# Mutations in a minibinder against a universal stress protein

The target was a universal stress protein from Chloroflexota.

Target sequence: MATTSRYKKIVVPVDGSGWSERAIPHAADIARANDAEVILLHVFRPPAHEFTGEIALAGQDEQLNQLREQAKQYLMSLRNQLRSQDIKCRVQFIEGHGIANLICDYVNEEDVDLVVMSTHGRTGLARWLFGSVAHKVVQGVKVPVLLVRPDRED

Starting binder sequence: SPVIPTIEHIQKVPEGGKLKYLIWVEVEFAGFKLPVVMIANMDDNIPDAVRDHADDVAGMIDYFDNQ

Folding the sequences together gives this model.
């Protein structure tokens, strides 16, 4: 059988950087070719420095909530852009530590068929073609991963 | 350890306004069998492109596993 309906759910992890977003056009093209849904996945990691020896102040909960809301609005904006291109798309927001593990857990528990992700995250380290998250995801999921490489960047 | 790619499936897709190959590859390296997907141009040498990508994936794993 040449046609399979196995490619119905495509996950794209995004972290707010232009590097991670470079995966989106590729996922959109694949989704269109396969009549699949794109799931934009964002793992929100609370800032760790707030626990490195400073006592939390009452206002820091409000700052964290503002960061959390900003992350959700970012994700919704990306979704709206894809939907304007007639791509079936929804969002998934996850909060926690161990970004790669959380991505793998979601992929393995939610019948995801393909992961499309950038090799670079927020730091954009050109020396490393693959980021620490990407290498763990490739090893931790049981579905194919499309790794989107940046063009010849520094 | 040798890096052994095996092509599992190839699909033509419109990508970036041009037809491309979407290639499913199983990369065997150091006891791992990793399913990956890559994009290739219609005029690429497919075996060479697959080899290059498999080497990149293996290099990534080797680098981070030896940190």
């Amino acid at each position: 059988m040449a046609t399979t309906s196995r490619y119905k759910k495509i996950v794209v992890p995004v972290d707010g950087s232009g590097w991670s977003e470079r995966a989106i056009p590729h996922a959109a093209d694949i989704a269109r070719a396969n009549d699949a849904e794109v799931i934009l996945l964002h793992v929100f990691r609370p800032p760790a420095h707030e626990f490195t020896g400073e006592i939390a102040l009452a206002g820091q909960d409000e700052q964290l909530n503002q960061l959390r809301e900003q992350a959700k609005q970012y994700l919704m904006s990306l979704r709206n852009q894809l939907r304007s291109q007639d791509i079936k798309c929804r969002v998934q927001f996850i909060e926690g530590h161990g970004i790669a593990n959380l991505i793998c857990d979601y992929v393995n528990e939610e019948d995801v068929d393909l992961v499309v992700m950038s090799t670079h995250g927020r730091t954009g380290l050109a020396r490393w073609l693959f980021g620490s998250v990407a290498h763990k995801v490739v090893q931790g999921v049981k579905v194919p991963v499309l790794l989107v490489r940046p063009d010849r960047e520094d | 350890s040798p890096v052994i790619p095996t092509i599992e499936h190839i699909q033509k897709v419109p990508e970036g306004g041009k037809l491309k190959y979407l290639i499913w590859v199983e990369v065997e390296f150091a006891g791992f069998k990793l399913p990956v997907v890559m994009i290739a141009n219609m005029d690429d040498n497919i075996p060479d492109a697959v080899r290059d990508h498999a080497d990149d994936v293996a290099g990534m794993i080797d680098y981070f596993d030896n940190q």

Every structure and effect reported here came from computational prediction, not from measurement.

## 1. V37->A

With V37->A, predicted affinity improved greatly over the starting design. On binder strand 3, V37 had made a backbone hydrogen bond with target V145 and packed against target L114 and L146. Alanine gave up only the L114 contact.

Other contacts rearranged: binder H9, L22 and P35 gained target R6, Y7 and V141, respectively, while binder W24 lost target Y7 and binder P35 lost target P144. A smaller side chain may have let the paired strands settle together more comfortably. This mutant became the current lead.

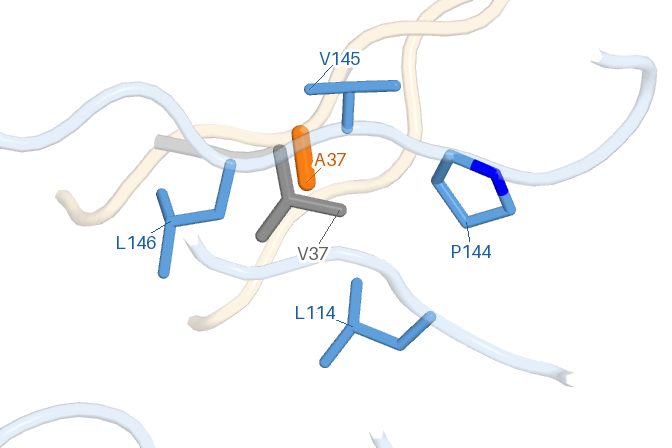
V37->A beside target L114, P144, V145 and L146, with the old side chain in gray, the new one in orange and target residues in blue. Dashes in these pictures mark polar contacts in a single prediction; some don't hold up in repeat predictions, and the text doesn't count them.

## 2. F64->Q

The predicted binding outcome for F64->Q, compared with the current lead, was a large loss. On binder helix 1, F64 had rested against target W128, G131, S132 and H135. The mutant could not be placed reliably on the target, so its contacts were unknown. Flexible, polar glutamine probably made a poor substitute for a broad nonpolar ring. F64 was kept.

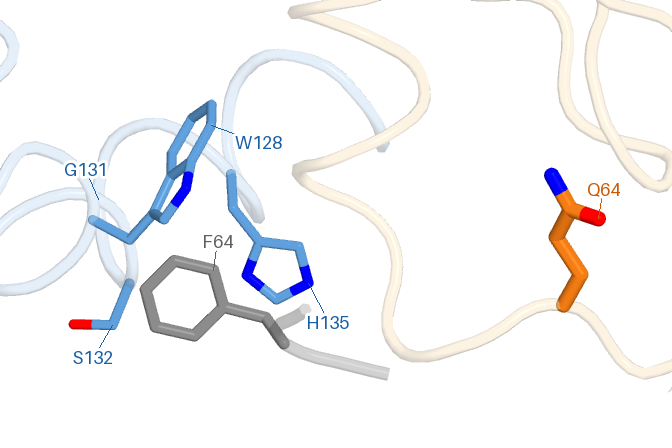
F64->Q laid onto the earlier design's pose, with target W128, G131, S132 and H135.

## 3. M60->V

M60->V had a strongly negative effect on modelled complex formation. M60 had reached from binder helix 1 to target W128, H135, V138 and L147, whereas the mutant had no dependable bound arrangement. Valine is shorter, branches near the backbone and is less suited to helices, so it may have both underfilled this patch and unsettled the helix. The lead was unchanged.

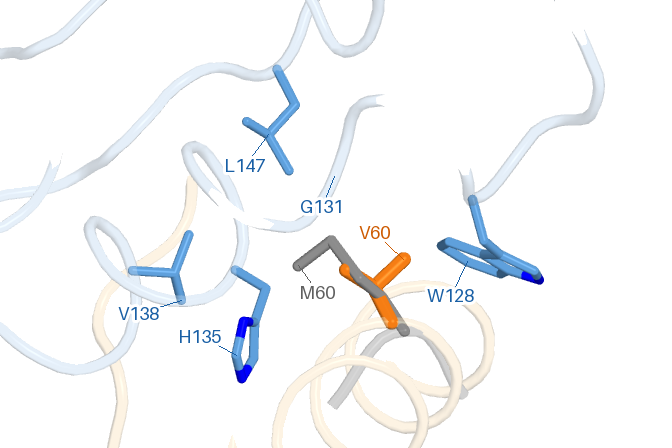
M60->V superimposed on the earlier pose, near target W128, H135, V138 and L147.

## 4. V36->M

Against the current lead, the V36->M mutant lost on predicted affinity. V36, on binder strand 3, had only grazed target V138, P144 and V145. Methionine packed against target V138, V145 and L147, but contacts shifted elsewhere: despite some gains, binder L22, W24 and L34 lost target Y7, R6 and Q139, respectively. The added bulk may have cost more across the interface than it earned locally, and valine stayed.

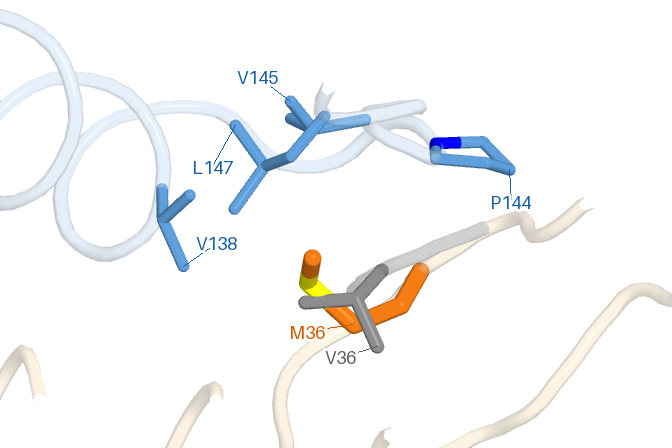
V36->M with target V138, P144, V145 and L147.

## 5. W24->M

W24->M was expected to weaken binding greatly relative to the current lead. On binder strand 2, W24 had lain against target R6 and P144. Methionine kept P144 but exchanged R6 for target Y7, and binder P35 lost target V141. Losing R6 may have mattered, since an aromatic ring can interact with arginine in ways methionine cannot easily reproduce. The mutation was dropped.

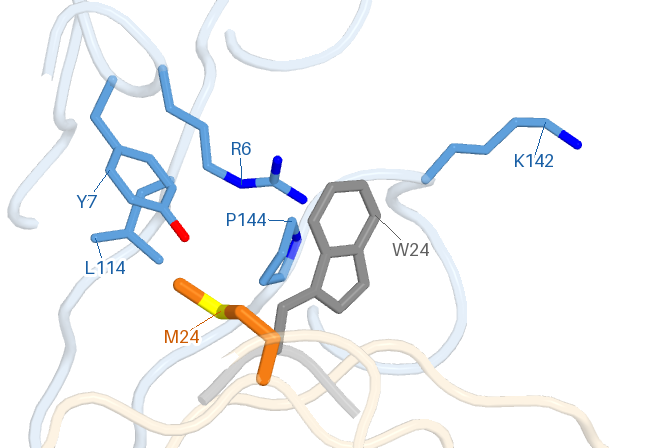
W24->M among target R6, Y7, L114, K142 and P144.

## 6. F64->L

With F64->L, computed affinity fell far below that of the current lead. The ring on the binder's helix had contacted target W128, G131, S132 and H135, and leucine gave no trustworthy complex to compare. Because leucine is also nonpolar, hydrophobicity alone seemed insufficient, and the ring's size or flatness probably counted too. The lead kept F64.

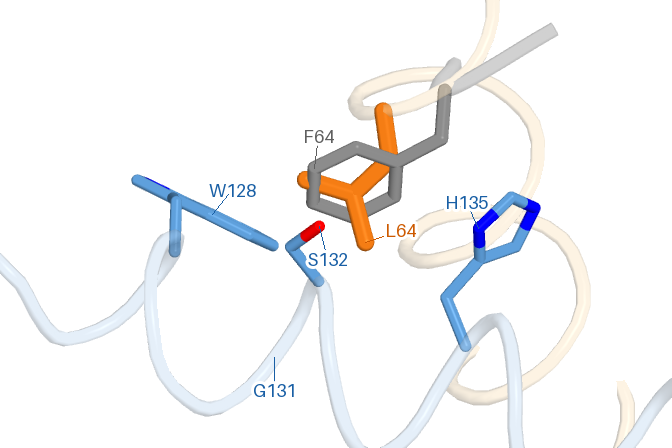
F64->L near target W128, G131, S132 and H135.

## 7. W24->E

For W24->E, the predicted binding outcome against the current lead was a gain. Glutamate preserved tryptophan's packing with target R6 and P144, added a salt bridge to R6, and both touched and hydrogen-bonded to target Y7. Binder M60 lost its contact with target L147.

A carboxylate suits a site that offers a positive arginine and a tyrosine hydroxyl. Engagement of target R6 could explain the order at this strand 2 position: methionine lacked it, tryptophan packed against it, and glutamate also paired with its charge. W24->E joined V37->A in the current lead.

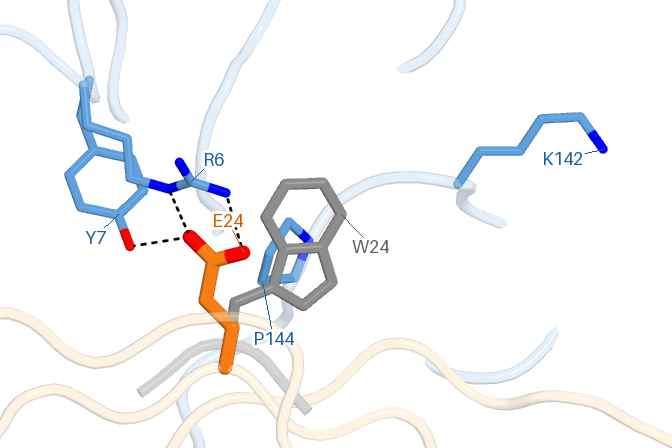
W24->E with target R6, Y7, K142 and P144.

## 8. F64->H

The consequence of F64->H for predicted complex formation was a large loss. In the current lead, binder F64 touched target G131, S132 and H135. Histidine held on to H135 alone, and the binder shifted on the target. A smaller, more polar ring apparently could not cover the same surface, so the lead stood.

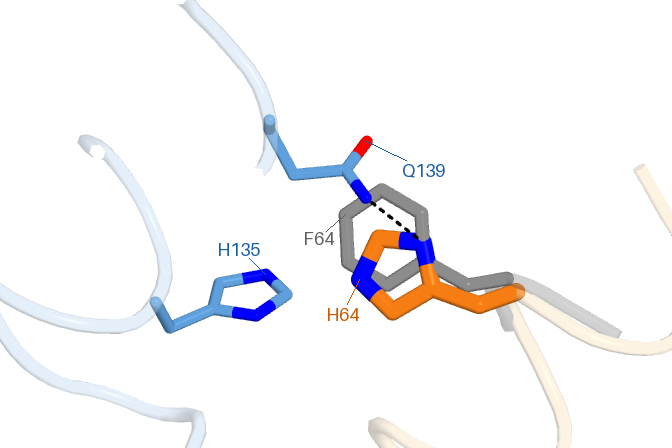
F64->H near target H135 and Q139, with the old binder laid onto the new pose.

## 9. A37->R

Against the current lead, the A37->R mutant lost heavily on modelled affinity. Binder A37 had paired with the backbone of target V145 and touched target L146, while the mutant found no convincing placement. A long, charged side chain probably could not fit this nonpolar spot, where even valine had ranked far below alanine. A37 was retained.

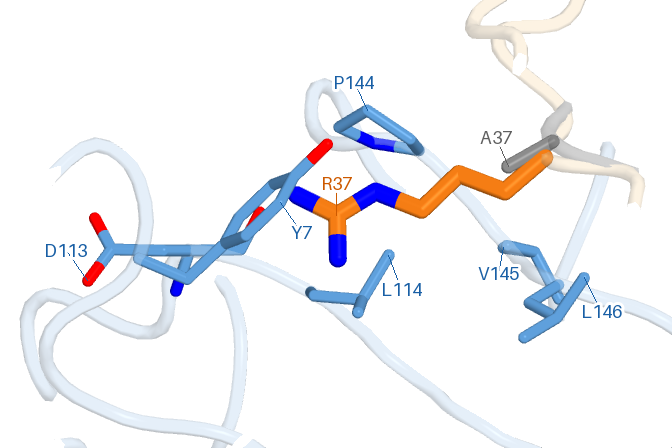
A37->R overlaid on the earlier pose, with target residues including L114, V145 and L146.

## 10. D65->H

D65->H was expected to make binding much weaker than in the current lead. D65, on binder helix 1, had only brushed target H135 and Q139, yet the mutant's position on the target was uncertain. Such light contacts did not explain so large an effect. The mutation was not carried forward.

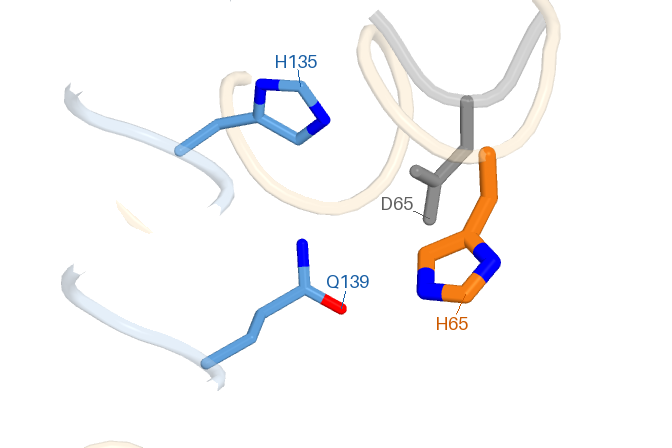
D65->H placed on the earlier pose beside target H135 and Q139.

## 11. F64->S

With F64->S, predicted affinity dropped sharply from that of the current lead. Binder F64 had covered target G131, S132 and H135, and no reliable complex emerged with serine. This small, polar side chain presumably left that surface bare, consistent with a need for a broad nonpolar ring. Phenylalanine remained.

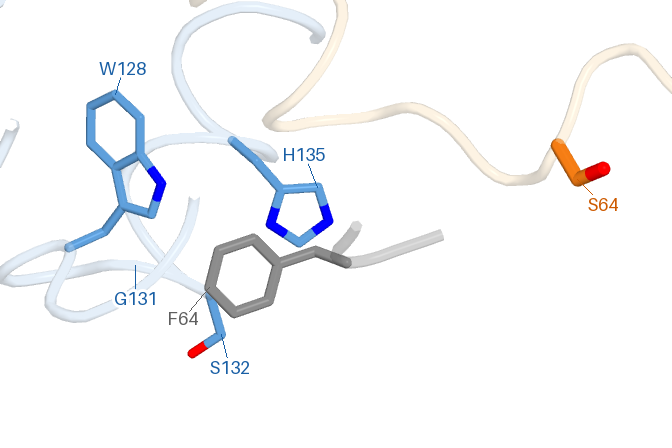
F64->S laid onto the earlier pose, with target W128, G131, S132 and H135.

## 12. Q11->M

The computed binding outcome for Q11->M, with the current lead as the reference, was roughly a wash. On binder strand 1, Q11 had touched target T4 and hydrogen-bonded to target N34. Methionine traded both for packing against target Y7. The new nonpolar contact may have offset what was lost, and the lead kept glutamine.

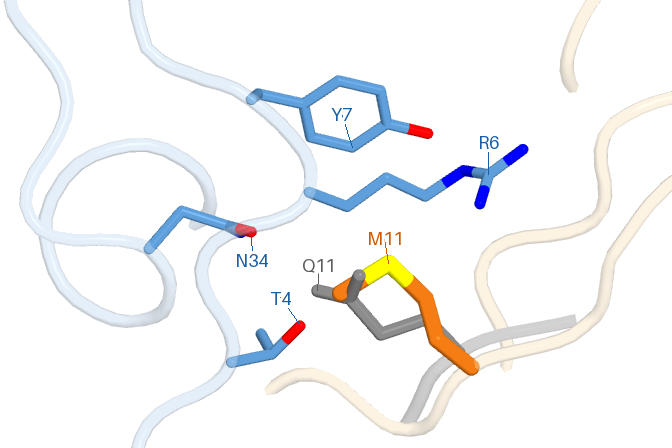
Q11->M among target T4, R6, Y7 and N34.

## 13. V36->I

V36->I set predicted complex formation far back relative to the current lead. Binder V36 had packed against target V138, but the mutant could not be positioned with confidence. Isoleucine keeps valine's branching and adds just one carbon. Together with the methionine result, this suggested little spare room beside the paired strands, so V36 stayed.

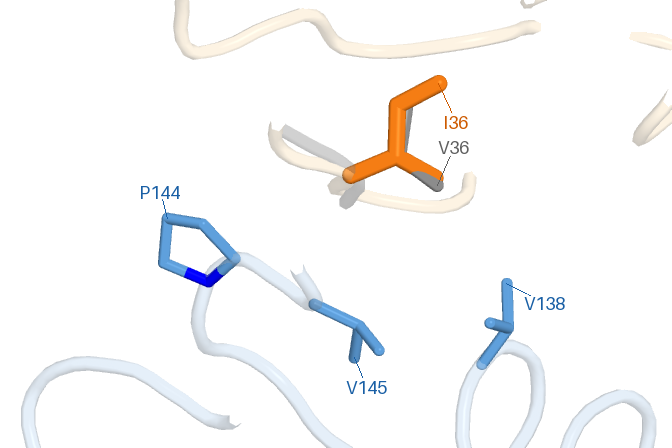
V36->I superimposed on the earlier pose, near target V138, P144 and V145.

## 14. D65->L

Against the current lead, the D65->L mutant lost by a wide margin on predicted affinity. Binder D65 had made only glancing contact with target H135 and Q139, and leucine yielded no well-defined complex. Again the contacts offered no explanation. Aspartate's charge, removed by both histidine and leucine, might have helped indirectly. The lead was unchanged.

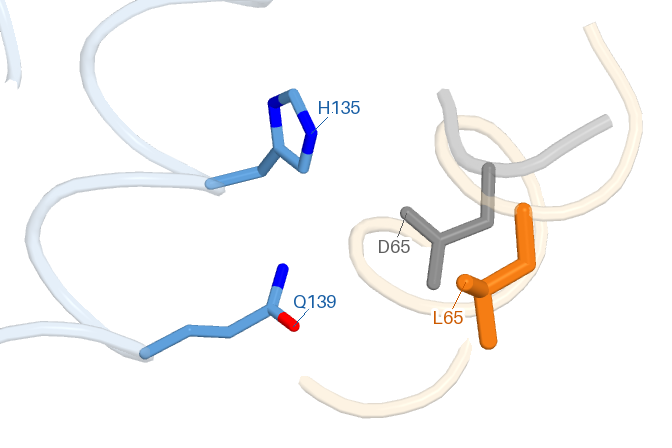
D65->L overlaid on the earlier pose beside target H135 and Q139.

## 15. H9->D

H9->D was expected to weaken binding severely compared with the current lead. On binder strand 1, H9 had packed against target R6 and hydrogen-bonded to it, whereas the mutant's binding mode was unresolved. An acid near arginine can look attractive, but aspartate may have been too short, or repelled by binder E24, which already engaged that arginine. H9 was kept.

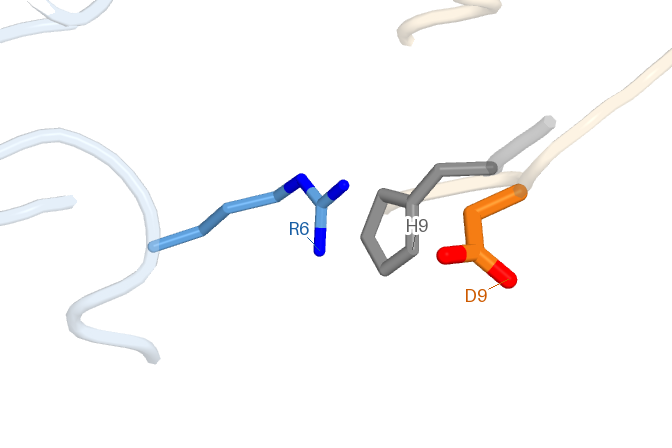
H9->D placed on the earlier pose next to target R6.

## 16. V36->M

With V36->M, now made in a lead carrying W24->E, modelled affinity was greatly diminished. Valine had contacted target V138, but methionine made no consistent target contact. The binder shifted, and its L34 again lost target Q139. The longer side chain probably disturbed the seating of strand 3, more seriously than in the earlier background. It was again set aside.

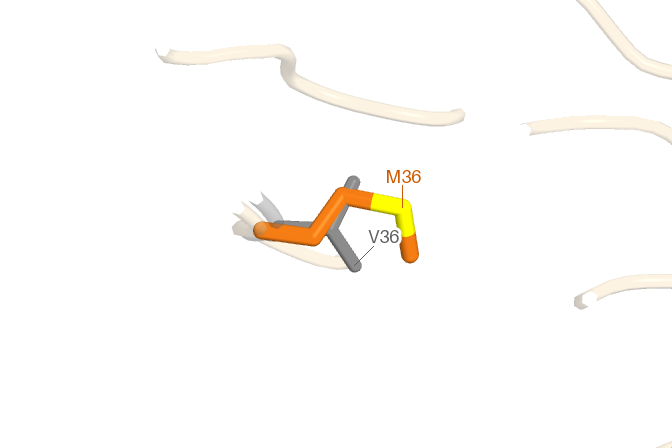
V36->M with the old binder laid onto the new pose and no target residue close enough to draw.

## 17. E15->I

The predicted binding outcome for E15->I, relative to the current lead, was a gain. On binder strand 1, E15 had packed against and hydrogen-bonded to target H26, but it also sat near the negatively charged target D29. Isoleucine kept the H26 packing without the hydrogen bond, and binder V13 gained contact with target A33. Relief from charge repulsion probably outweighed the lost bond. This mutant became the current lead.

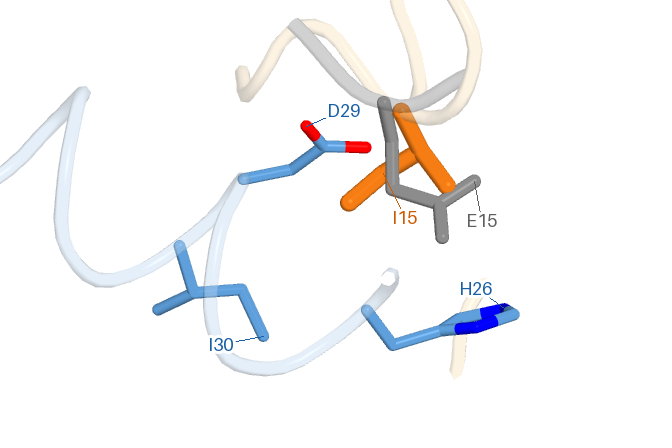
E15->I with target H26, D29 and I30.

## The final design and what the target favors

The best design combined V37->A, W24->E and E15->I, and was predicted to bind far better than the start.

Final binder sequence: SPVIPTIEHIQKVPIGGKLKYLIEVEVEFAGFKLPVAMIANMDDNIPDAVRDHADDVAGMIDYFDNQ

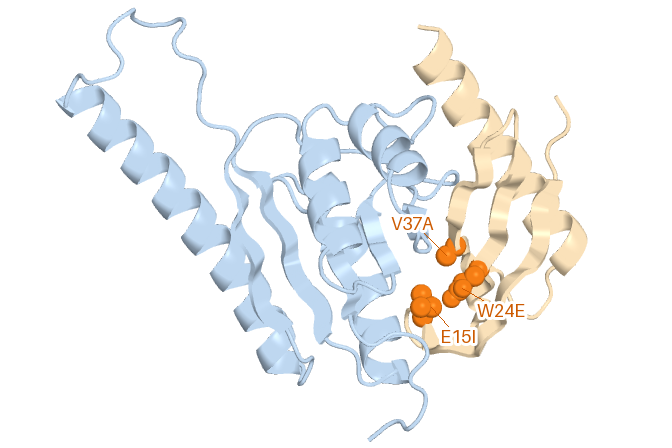
The whole final complex, with the target in pale blue, the binder in pale orange and side chains that differ from the start as orange spheres.

The predictions favored a binder whose strand 3 paired with the backbone of target V145 through P35 and A37, flanked by nonpolar binder L34 and I39. Compact side chains did best in the middle of this strand: alanine over valine or arginine at 37, and valine over methionine or isoleucine at 36.

On the binder's helix, they favored long, nonpolar M60 against target F130, H135 and V138, and the ring of F64 against target G131, S132 and H135. Every replacement tried at these positions was strongly disfavored. Binder D56 formed a salt bridge with target R149, although its contribution was not tested.

Elsewhere, the predictions favored matching the target's charges, with glutamate at binder position 24 facing target R6 and Y7, and uncharged isoleucine at binder position 15 near target H26 and D29. Binder position 11 accepted either glutamine or methionine. They argued against swapping binder H9 for aspartate, and against replacing binder D65 with histidine or leucine, however slight its contacts appeared.